Editing a minibinder against a bacterial TNase-like protein

The target was a bacterial TNase-like domain-containing protein, with this sequence: MFDTIRGSVSSVIDGDTFDMNISHVGNHNRYKYNSIERVRLADIDKPELNTISGQRSKLLLQLKLLSKEVRCLIQARDEYGRVVAKVHILN

The starting design was a 94-residue minibinder: SVEEELDEVEEVILERVARGRSIGEIASKLVRAFFGPYIDLESPEVREVEAELRAIEAELRAGELSEEEREEIRRRLARIFRRMRRIIRRARAQ

Modelled complex:
Amino acid sequence: MFDTIRGSVSSVIDGDTFDMNISHVGNHNRYKYNSIERVRLADIDKPELNTISGQRSKLLLQLKLLSKEVRCLIQARDEYGRVVAKVHILN
Amino acid sequence: SVEEELDEVEEVILERVARGRSIGEIASKLVRAFFGPYIDLESPEVREVEAELRAIEAELRAGELSEEEREEIRRRLARIFRRMRRIIRRARAQ
């Protein structure tokens, strides 16, 4: 069972990474969460797109996530402390 | 492909406008990201696209728009994106 967190997107860092303000944490989570967490998308673009300009990828994520609330299913924390998650847009 | 990515960007932008949302300040980012690999960003046709996108951004920031005004903006965006695709196709054929 994956951890769950919900909150609002505060900034987009690159094509697969954003910061969110946490408003709700799940009841049986494995990890503790700060008021702000950096999220890396677990289910990112197809492998062949990894050679595409990072600026296009960042712009698309910004357009998708700006002013959005999200729910994240947390797979792990990585070695940099980011949460690796599947992300669902709520609104 | 670059055109598929541009189509996806257009879809997101048109949806935001339909819902009465702003699109932020994206004109120069969009132009650099999609034209930069293929064409001189100082060319007149690129400058025209950027200017039209900046005009739309300003209209969306200026205040609440009627449904008719939002639909007009969406038609303008569709024309801009068609022109962007034509520019990219031509530049890539060279």

Every structure here was computed, and every effect came from comparing predicted interfaces, not from measurement.

Variant 1. The edit A33→M, in the binder's second helix, left predicted affinity about the same. Alanine had only grazed the target's R56, whereas methionine lay against I52, Q55, R56 and L59 and made a backbone hydrogen bond with R56. Meanwhile, binder I26 lost its contact with target L59, which may have offset the wider reach. The starting design remained the template, the best design so far and the base for the next edit.

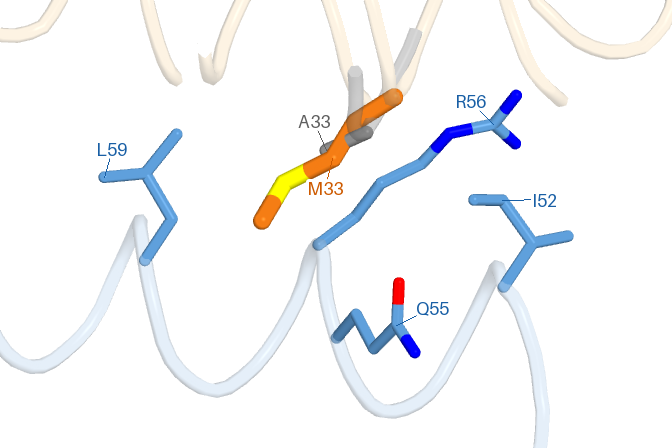
A33→M beside target I52, Q55, R56 and L59, with the old side chain in gray, the new one in orange and the target's residues in blue. In every panel, a dashed line is a polar contact in that particular model; only those that persist from model to model count as bonds in the text.

Variant 2. At the same position, A33→L gave a large predicted gain. Leucine settled against the target's Q55, R56 and L59 and formed a backbone hydrogen bond with R56, although binder L30 came away from L59. The contacts alone did not explain its advantage over methionine. One possibility is that a branched, less flexible side chain filled the space at a lower cost in freedom of movement. This variant became the template.

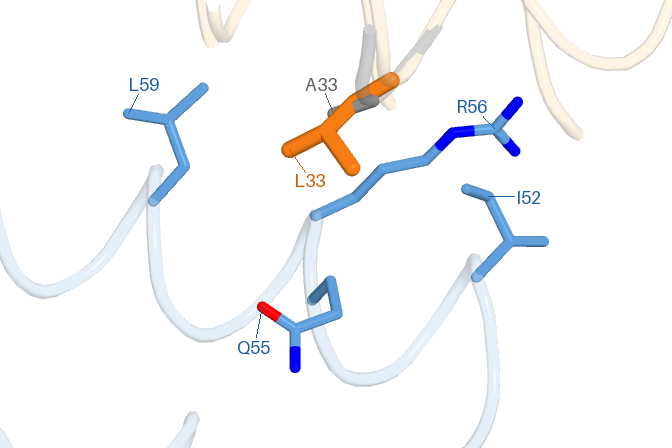
A33→L among target I52, Q55, R56 and L59.

Variant 3. One residue along, F34→Q sharply decreased predicted affinity. The phenylalanine had rested against the target's R56, a favorable kind of pairing because an aromatic ring can lie along arginine's chain or its flat, charged tip. With glutamine, the binder could not be placed reliably on the target, so there were no new contacts to interpret. The edit was dropped.

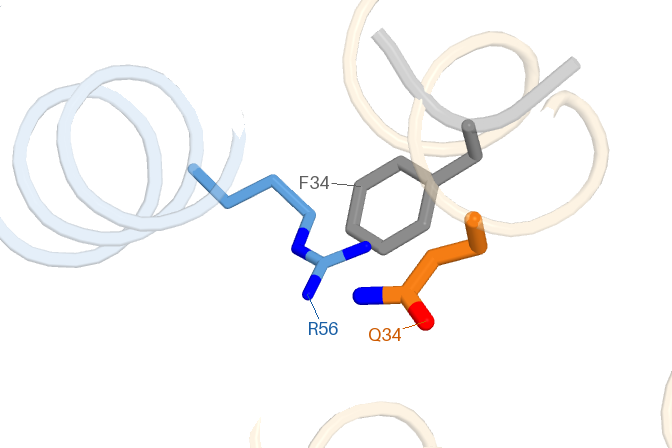
F34→Q next to target R56.

Variant 4. R21→S, in the loop after the binder's first helix, was predicted to boost binding. The arginine had hydrogen-bonded to the backbone of target N91, but it also held a positive charge near the target's positive K68. Serine only brushed K68, and binder R19 no longer sat close to that lysine either. Binder I26 and L30 gained contacts with target L63 and L59, respectively. Less repulsion and better packing plausibly outweighed the lost bond, and S21 joined the template.

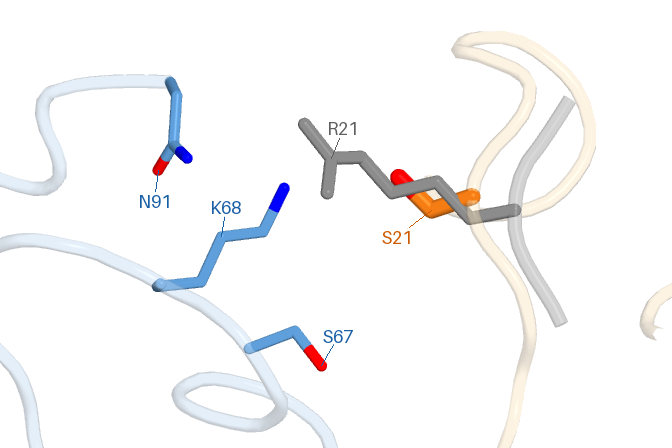
R21→S with target S67, K68 and N91.

Variant 5. Together, V9→W and I13→Y in the first helix and I23→Y in the loop produced a large predicted loss. The tryptophan spread across target L59, L60 and L63, and binder Y23 reached L63, but Y13 lost the hold that isoleucine had on that residue. Binder R16 also gave up its hydrogen bond and packing with target L66, and binder V2 left target R56. The bulky rings may have disturbed the surrounding fit, though no single edit could be blamed. None was kept.

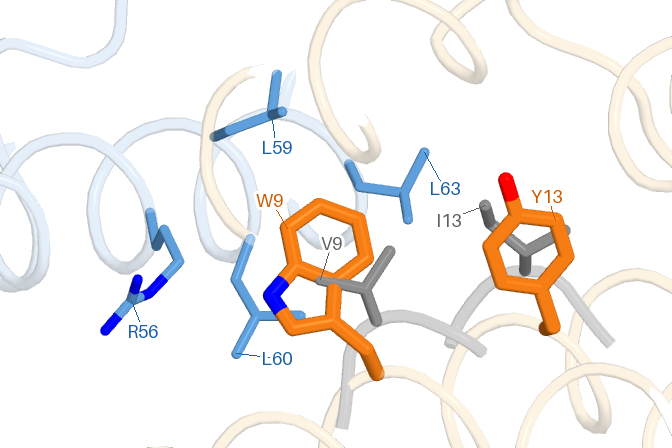
V9→W and I13→Y facing target R56, L59, L60 and L63.

Variant 6. Predicted affinity decreased with the combination V12→A, I13→V and L30→F. Binder V12 had spanned target L60, L63 and K64, while alanine reached only L63. The new V13 and F30 kept their predecessors' target partners, L63 and L59. Elsewhere, binder E8 gained a salt bridge to target K64, but binder E5 lost a hydrogen bond to target S53, among other shifts. Thinner packing at position 12 was a plausible cause, though it was not tested alone. The template stayed as it was.

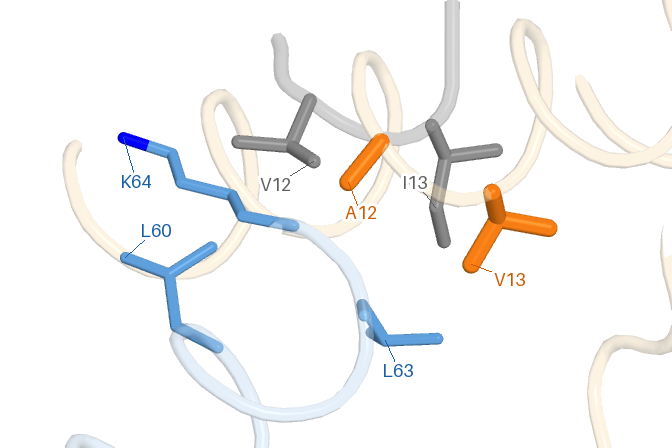
V12→A and I13→V opposite target L60, L63 and K64.

Variant 7. F34→R was predicted to diminish binding greatly. It replaced the ring that had leaned on target R56 with a second positive charge, and no dependable bound arrangement emerged. Repulsion may have contributed, but neutral glutamine had also fared badly here, so loss of the ring was the simpler inference. The template kept F34.

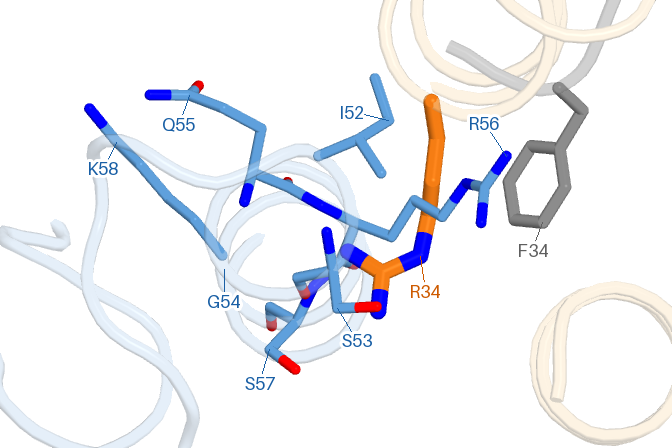
F34→R overlaid on the template's pose, with the target stretch from I52 to K58.

Variant 8. F34→Q, now made on the template carrying S21, again brought a large predicted loss. This time the contacts could be read: glutamine touched target R56, as phenylalanine had, and even hydrogen-bonded to it. However, the hydrogen bonds from binder E5 to target S53 and from binder K29 to target Q62 disappeared. A new polar bond apparently could not replace a broad aromatic surface, and the edit was set aside.

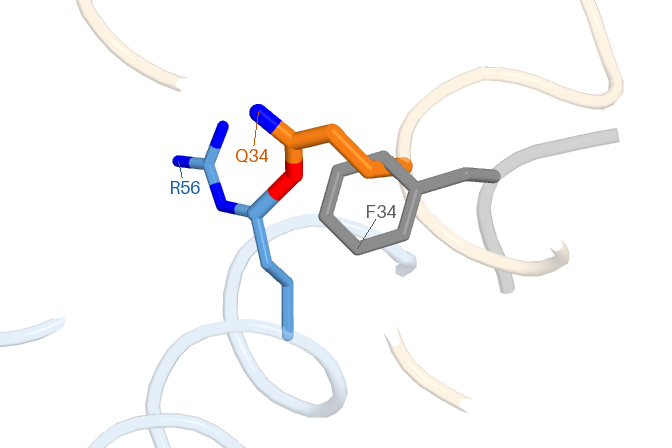
F34→Q and the target's R56.

Variant 9. With K29→Q in the second helix, predicted affinity was essentially unchanged. Lysine's hydrogen bond to target Q62 gave way to glutamine resting on target L59. Either the trade was even or the bond had been worth little, as is common where water competes for the same groups. The template retained K29.

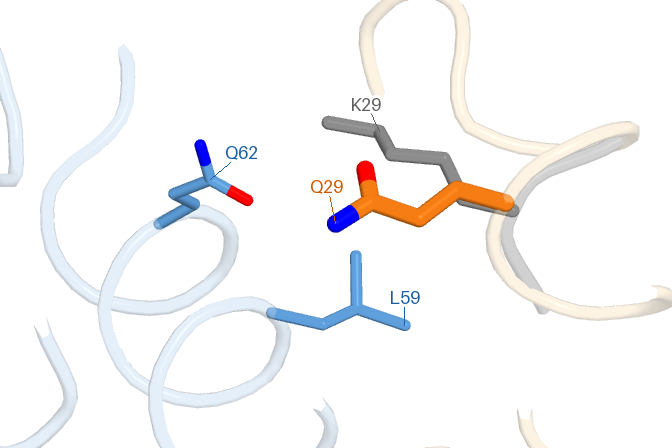
K29→Q near target L59 and Q62.

Variant 10. Combining R16→Y, F34→Q and P37→W caused a steep drop in predicted affinity. In the template, binder R16 had hydrogen-bonded to the backbone of target L63 and L66, while binder F34 and P37 had covered target R56 and I52. The variant's position on the target was too uncertain to reveal what replaced those contacts. F34→Q had been very costly alone, so the result said little about the other two edits. All three were discarded.

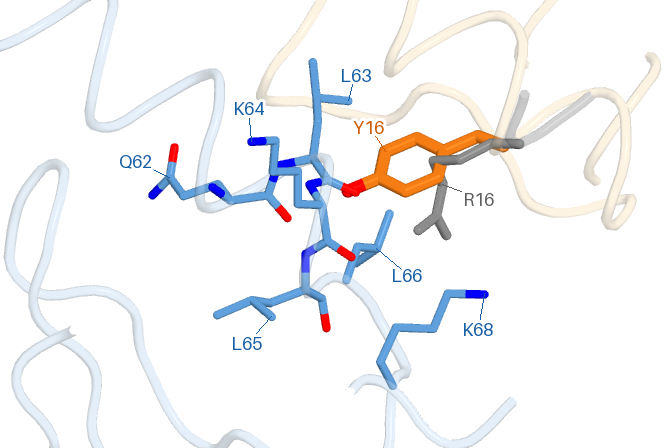
R16→Y overlaid on the template's pose, beside target Q62 through L66 and K68.

Variant 11. The edits I13→V, K29→F and I56→V led to a large predicted loss. Binder V13 still met target L63, and position 56, in the binder's third helix, had no stable target contact before or after. Phenylalanine at 29 gave up the hydrogen bond to target Q62 and hardly reached L59, and binder E5 lost its bond to target S53. These modest changes did not explain the size of the loss, although the smaller valines might have loosened the binder's own packing. The template was unchanged.

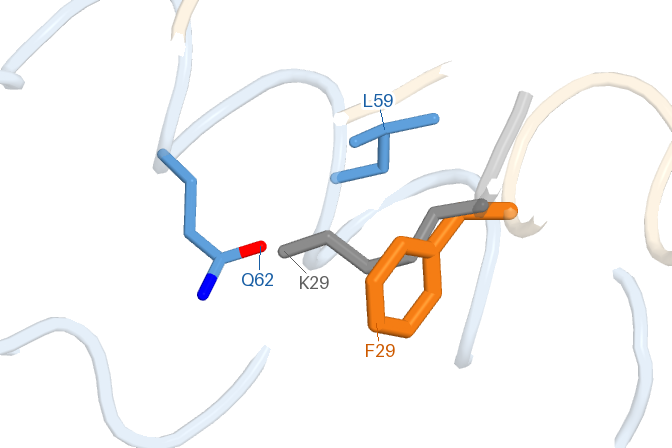
K29→F alongside target L59 and Q62.

Variant 12. E8→Q, S21→E and E25→G together increased predicted affinity. Binder Q8 lay on target L60 just as glutamate had, and position 25 made no lasting target contact in either form. The clearest change was at 21, where serine's glancing touch became a salt bridge to target K68. Binder R19 also gained a hydrogen bond to the backbone of target N91, though it moved back near K68. The new charge pair was a likely contributor, but no variant isolated it. All three edits entered the template.

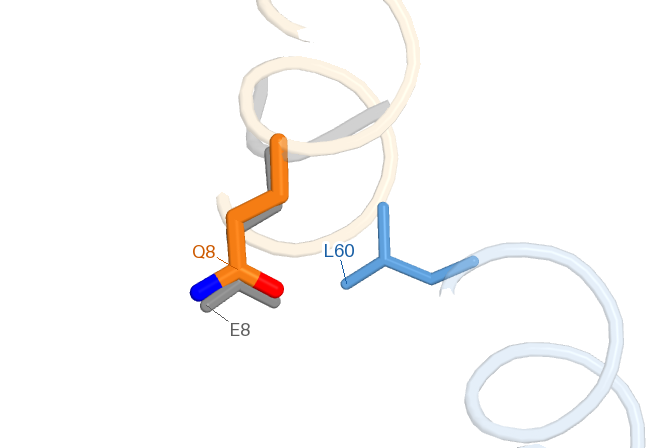
E8→Q against target L60.

Variant 13. The loop edit S22→T made no appreciable difference to predicted binding. Serine and threonine both merely skimmed target L66, so the extra methyl group seemingly found nothing useful to cover. The edit was not carried forward.

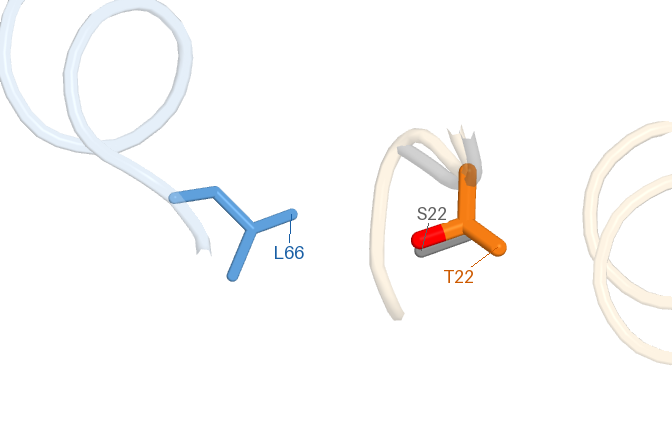
S22→T close to target L66.

Variant 14. After Y38→Q, in the loop beyond the second helix, predicted affinity held roughly level. Tyrosine had made only marginal contact with target R56, and glutamine had no consistent partner. Binder P37 also slipped off target I52, which suggested that this edge of the interface contributed little. Y38 stayed in the template.

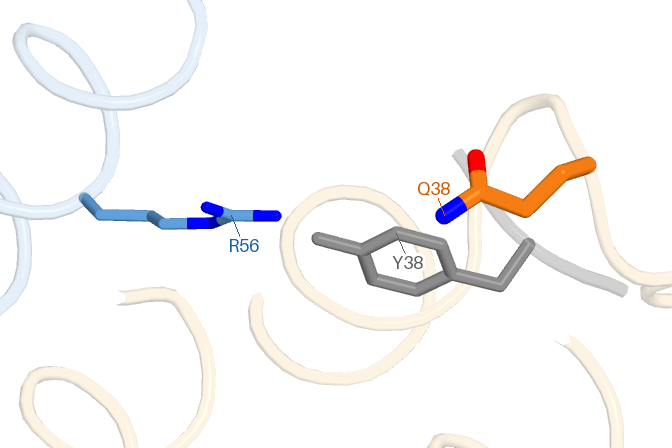
Y38→Q shown with target R56.

Variant 15. G24→M, in the loop between the first two helices, was predicted to diminish binding. Glycine had sat at the fringe of target L66, and methionine found no regular contact despite its length. Binder E5, V12 and I26 lost their respective contacts with target S53, L60 and L59. Glycine permits backbone shapes that other residues resist, so replacing it may have altered the loop and shifted the helices. The template kept G24.

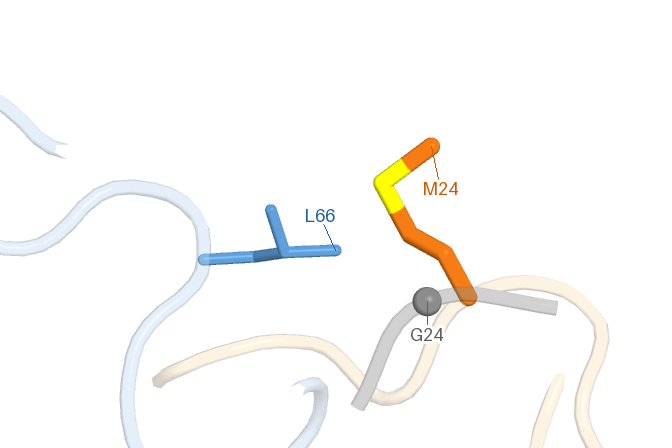
G24→M in the vicinity of target L66.

Variant 16. Making V12→Y, G24→V and L33→D at once resulted in a large predicted loss. Tyrosine retained valine's target partners L60, L63 and K64, while binder V24 lost glycine's faint touch on target L66. Binder L33 had covered target I52, Q55, R56 and L59, but aspartate kept only the Q55 contact and the backbone bond with R56. A short, charged side chain probably suited this largely nonpolar patch poorly, although the other edits may have added to the cost. The variant was rejected.

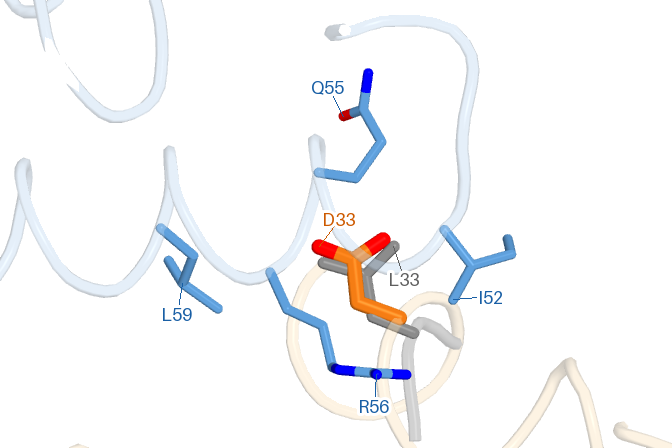
L33→D surrounded by target I52, Q55, R56 and L59.

Variant 17. On its own, R16→M in the first helix decreased predicted affinity by a wide margin. Arginine had lain against target L66 and hydrogen-bonded to the backbone of L63 and L66. Methionine, whose side chain cannot donate such bonds, simply rested on L63. Binder V12 also lost target L60, and binder R19 its bond to target N91. Arginine's bonds therefore seemed to be worth more than any relief from removing its charge near target K68, and R16 stayed.

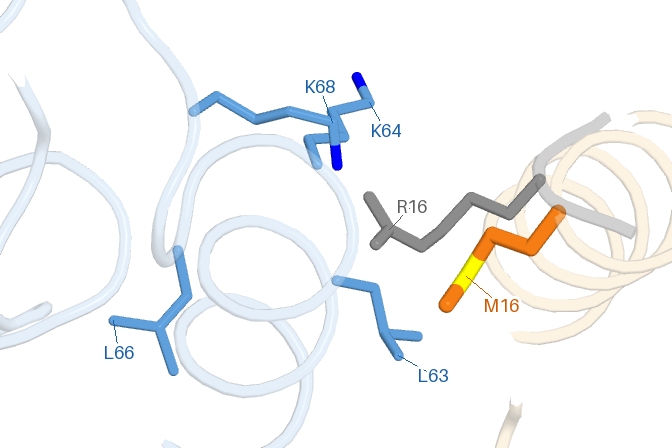
R16→M with target L63, K64, L66 and K68.

Variant 18. The set R16→Y, R19→D and K29→Q was predicted to diminish binding severely. Tyrosine touched target L63 and K68 and kept a hydrogen bond to the L63 backbone, but lost the one to L66. Binder D19 gave up the bond to target N91 without pairing with K68, and binder Q29 had only a loose touch on target L59, where lysine had packed in this template. The result fitted an important role for R16, though the three effects could not be separated. None of the edits was adopted.

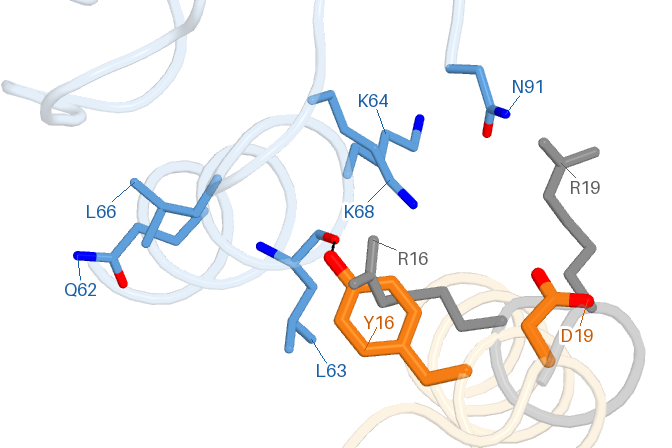
R16→Y and R19→D near target L63, L66, K68 and N91.

The best design overall was variant 12, which carried E8→Q, R21→E, E25→G and A33→L relative to the start. It showed a large predicted gain over the starting design, and its interface was modelled with confidence. Its sequence was: SVEEELDQVEEVILERVARGESIGGIASKLVRLFFGPYIDLESPEVREVEAELRAIEAELRAGELSEEEREEIRRRLARIFRRMRRIIRRARAQ

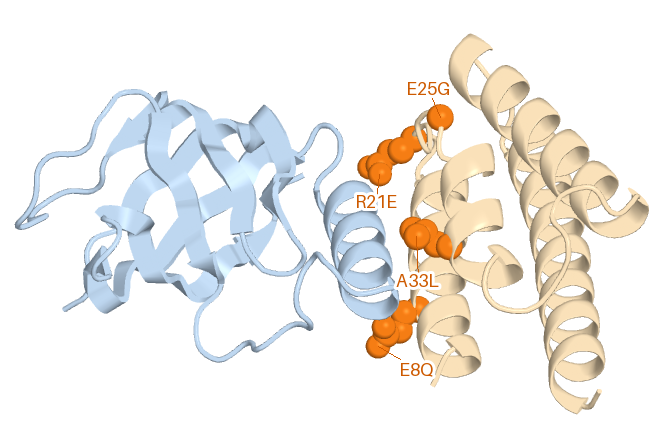
The final complex, with the target in pale blue, the binder in pale orange and the side chains that differ from the start as orange spheres.

Taken together, the predictions favored a binder that covered the target's helical patch of L59, L60 and L63 with moderately sized nonpolar side chains, here V12, I13, I26, L30 and L33. The clearest single gain came from leucine at binder position 33, where methionine did no better than alanine. Beside it, the predictions favored aromatic F34 against target R56, which also formed a salt bridge with binder E5.

At the other end of the patch, they favored arginine at binder position 16, donating hydrogen bonds to the backbone of target L63 and L66, and glycine at position 24 in the binder's loop. Facing target K68, binder position 21 did better as serine than as arginine, and the best design had glutamate there. The changes to avoid were polar or charged replacements for F34, removal of R16 or G24 and, on the weaker evidence of combined edits, aspartate at 33 or several bulky rings crowded around target L63. Extra contacts alone did not reliably bring a predicted gain, especially when existing ones were lost in exchange.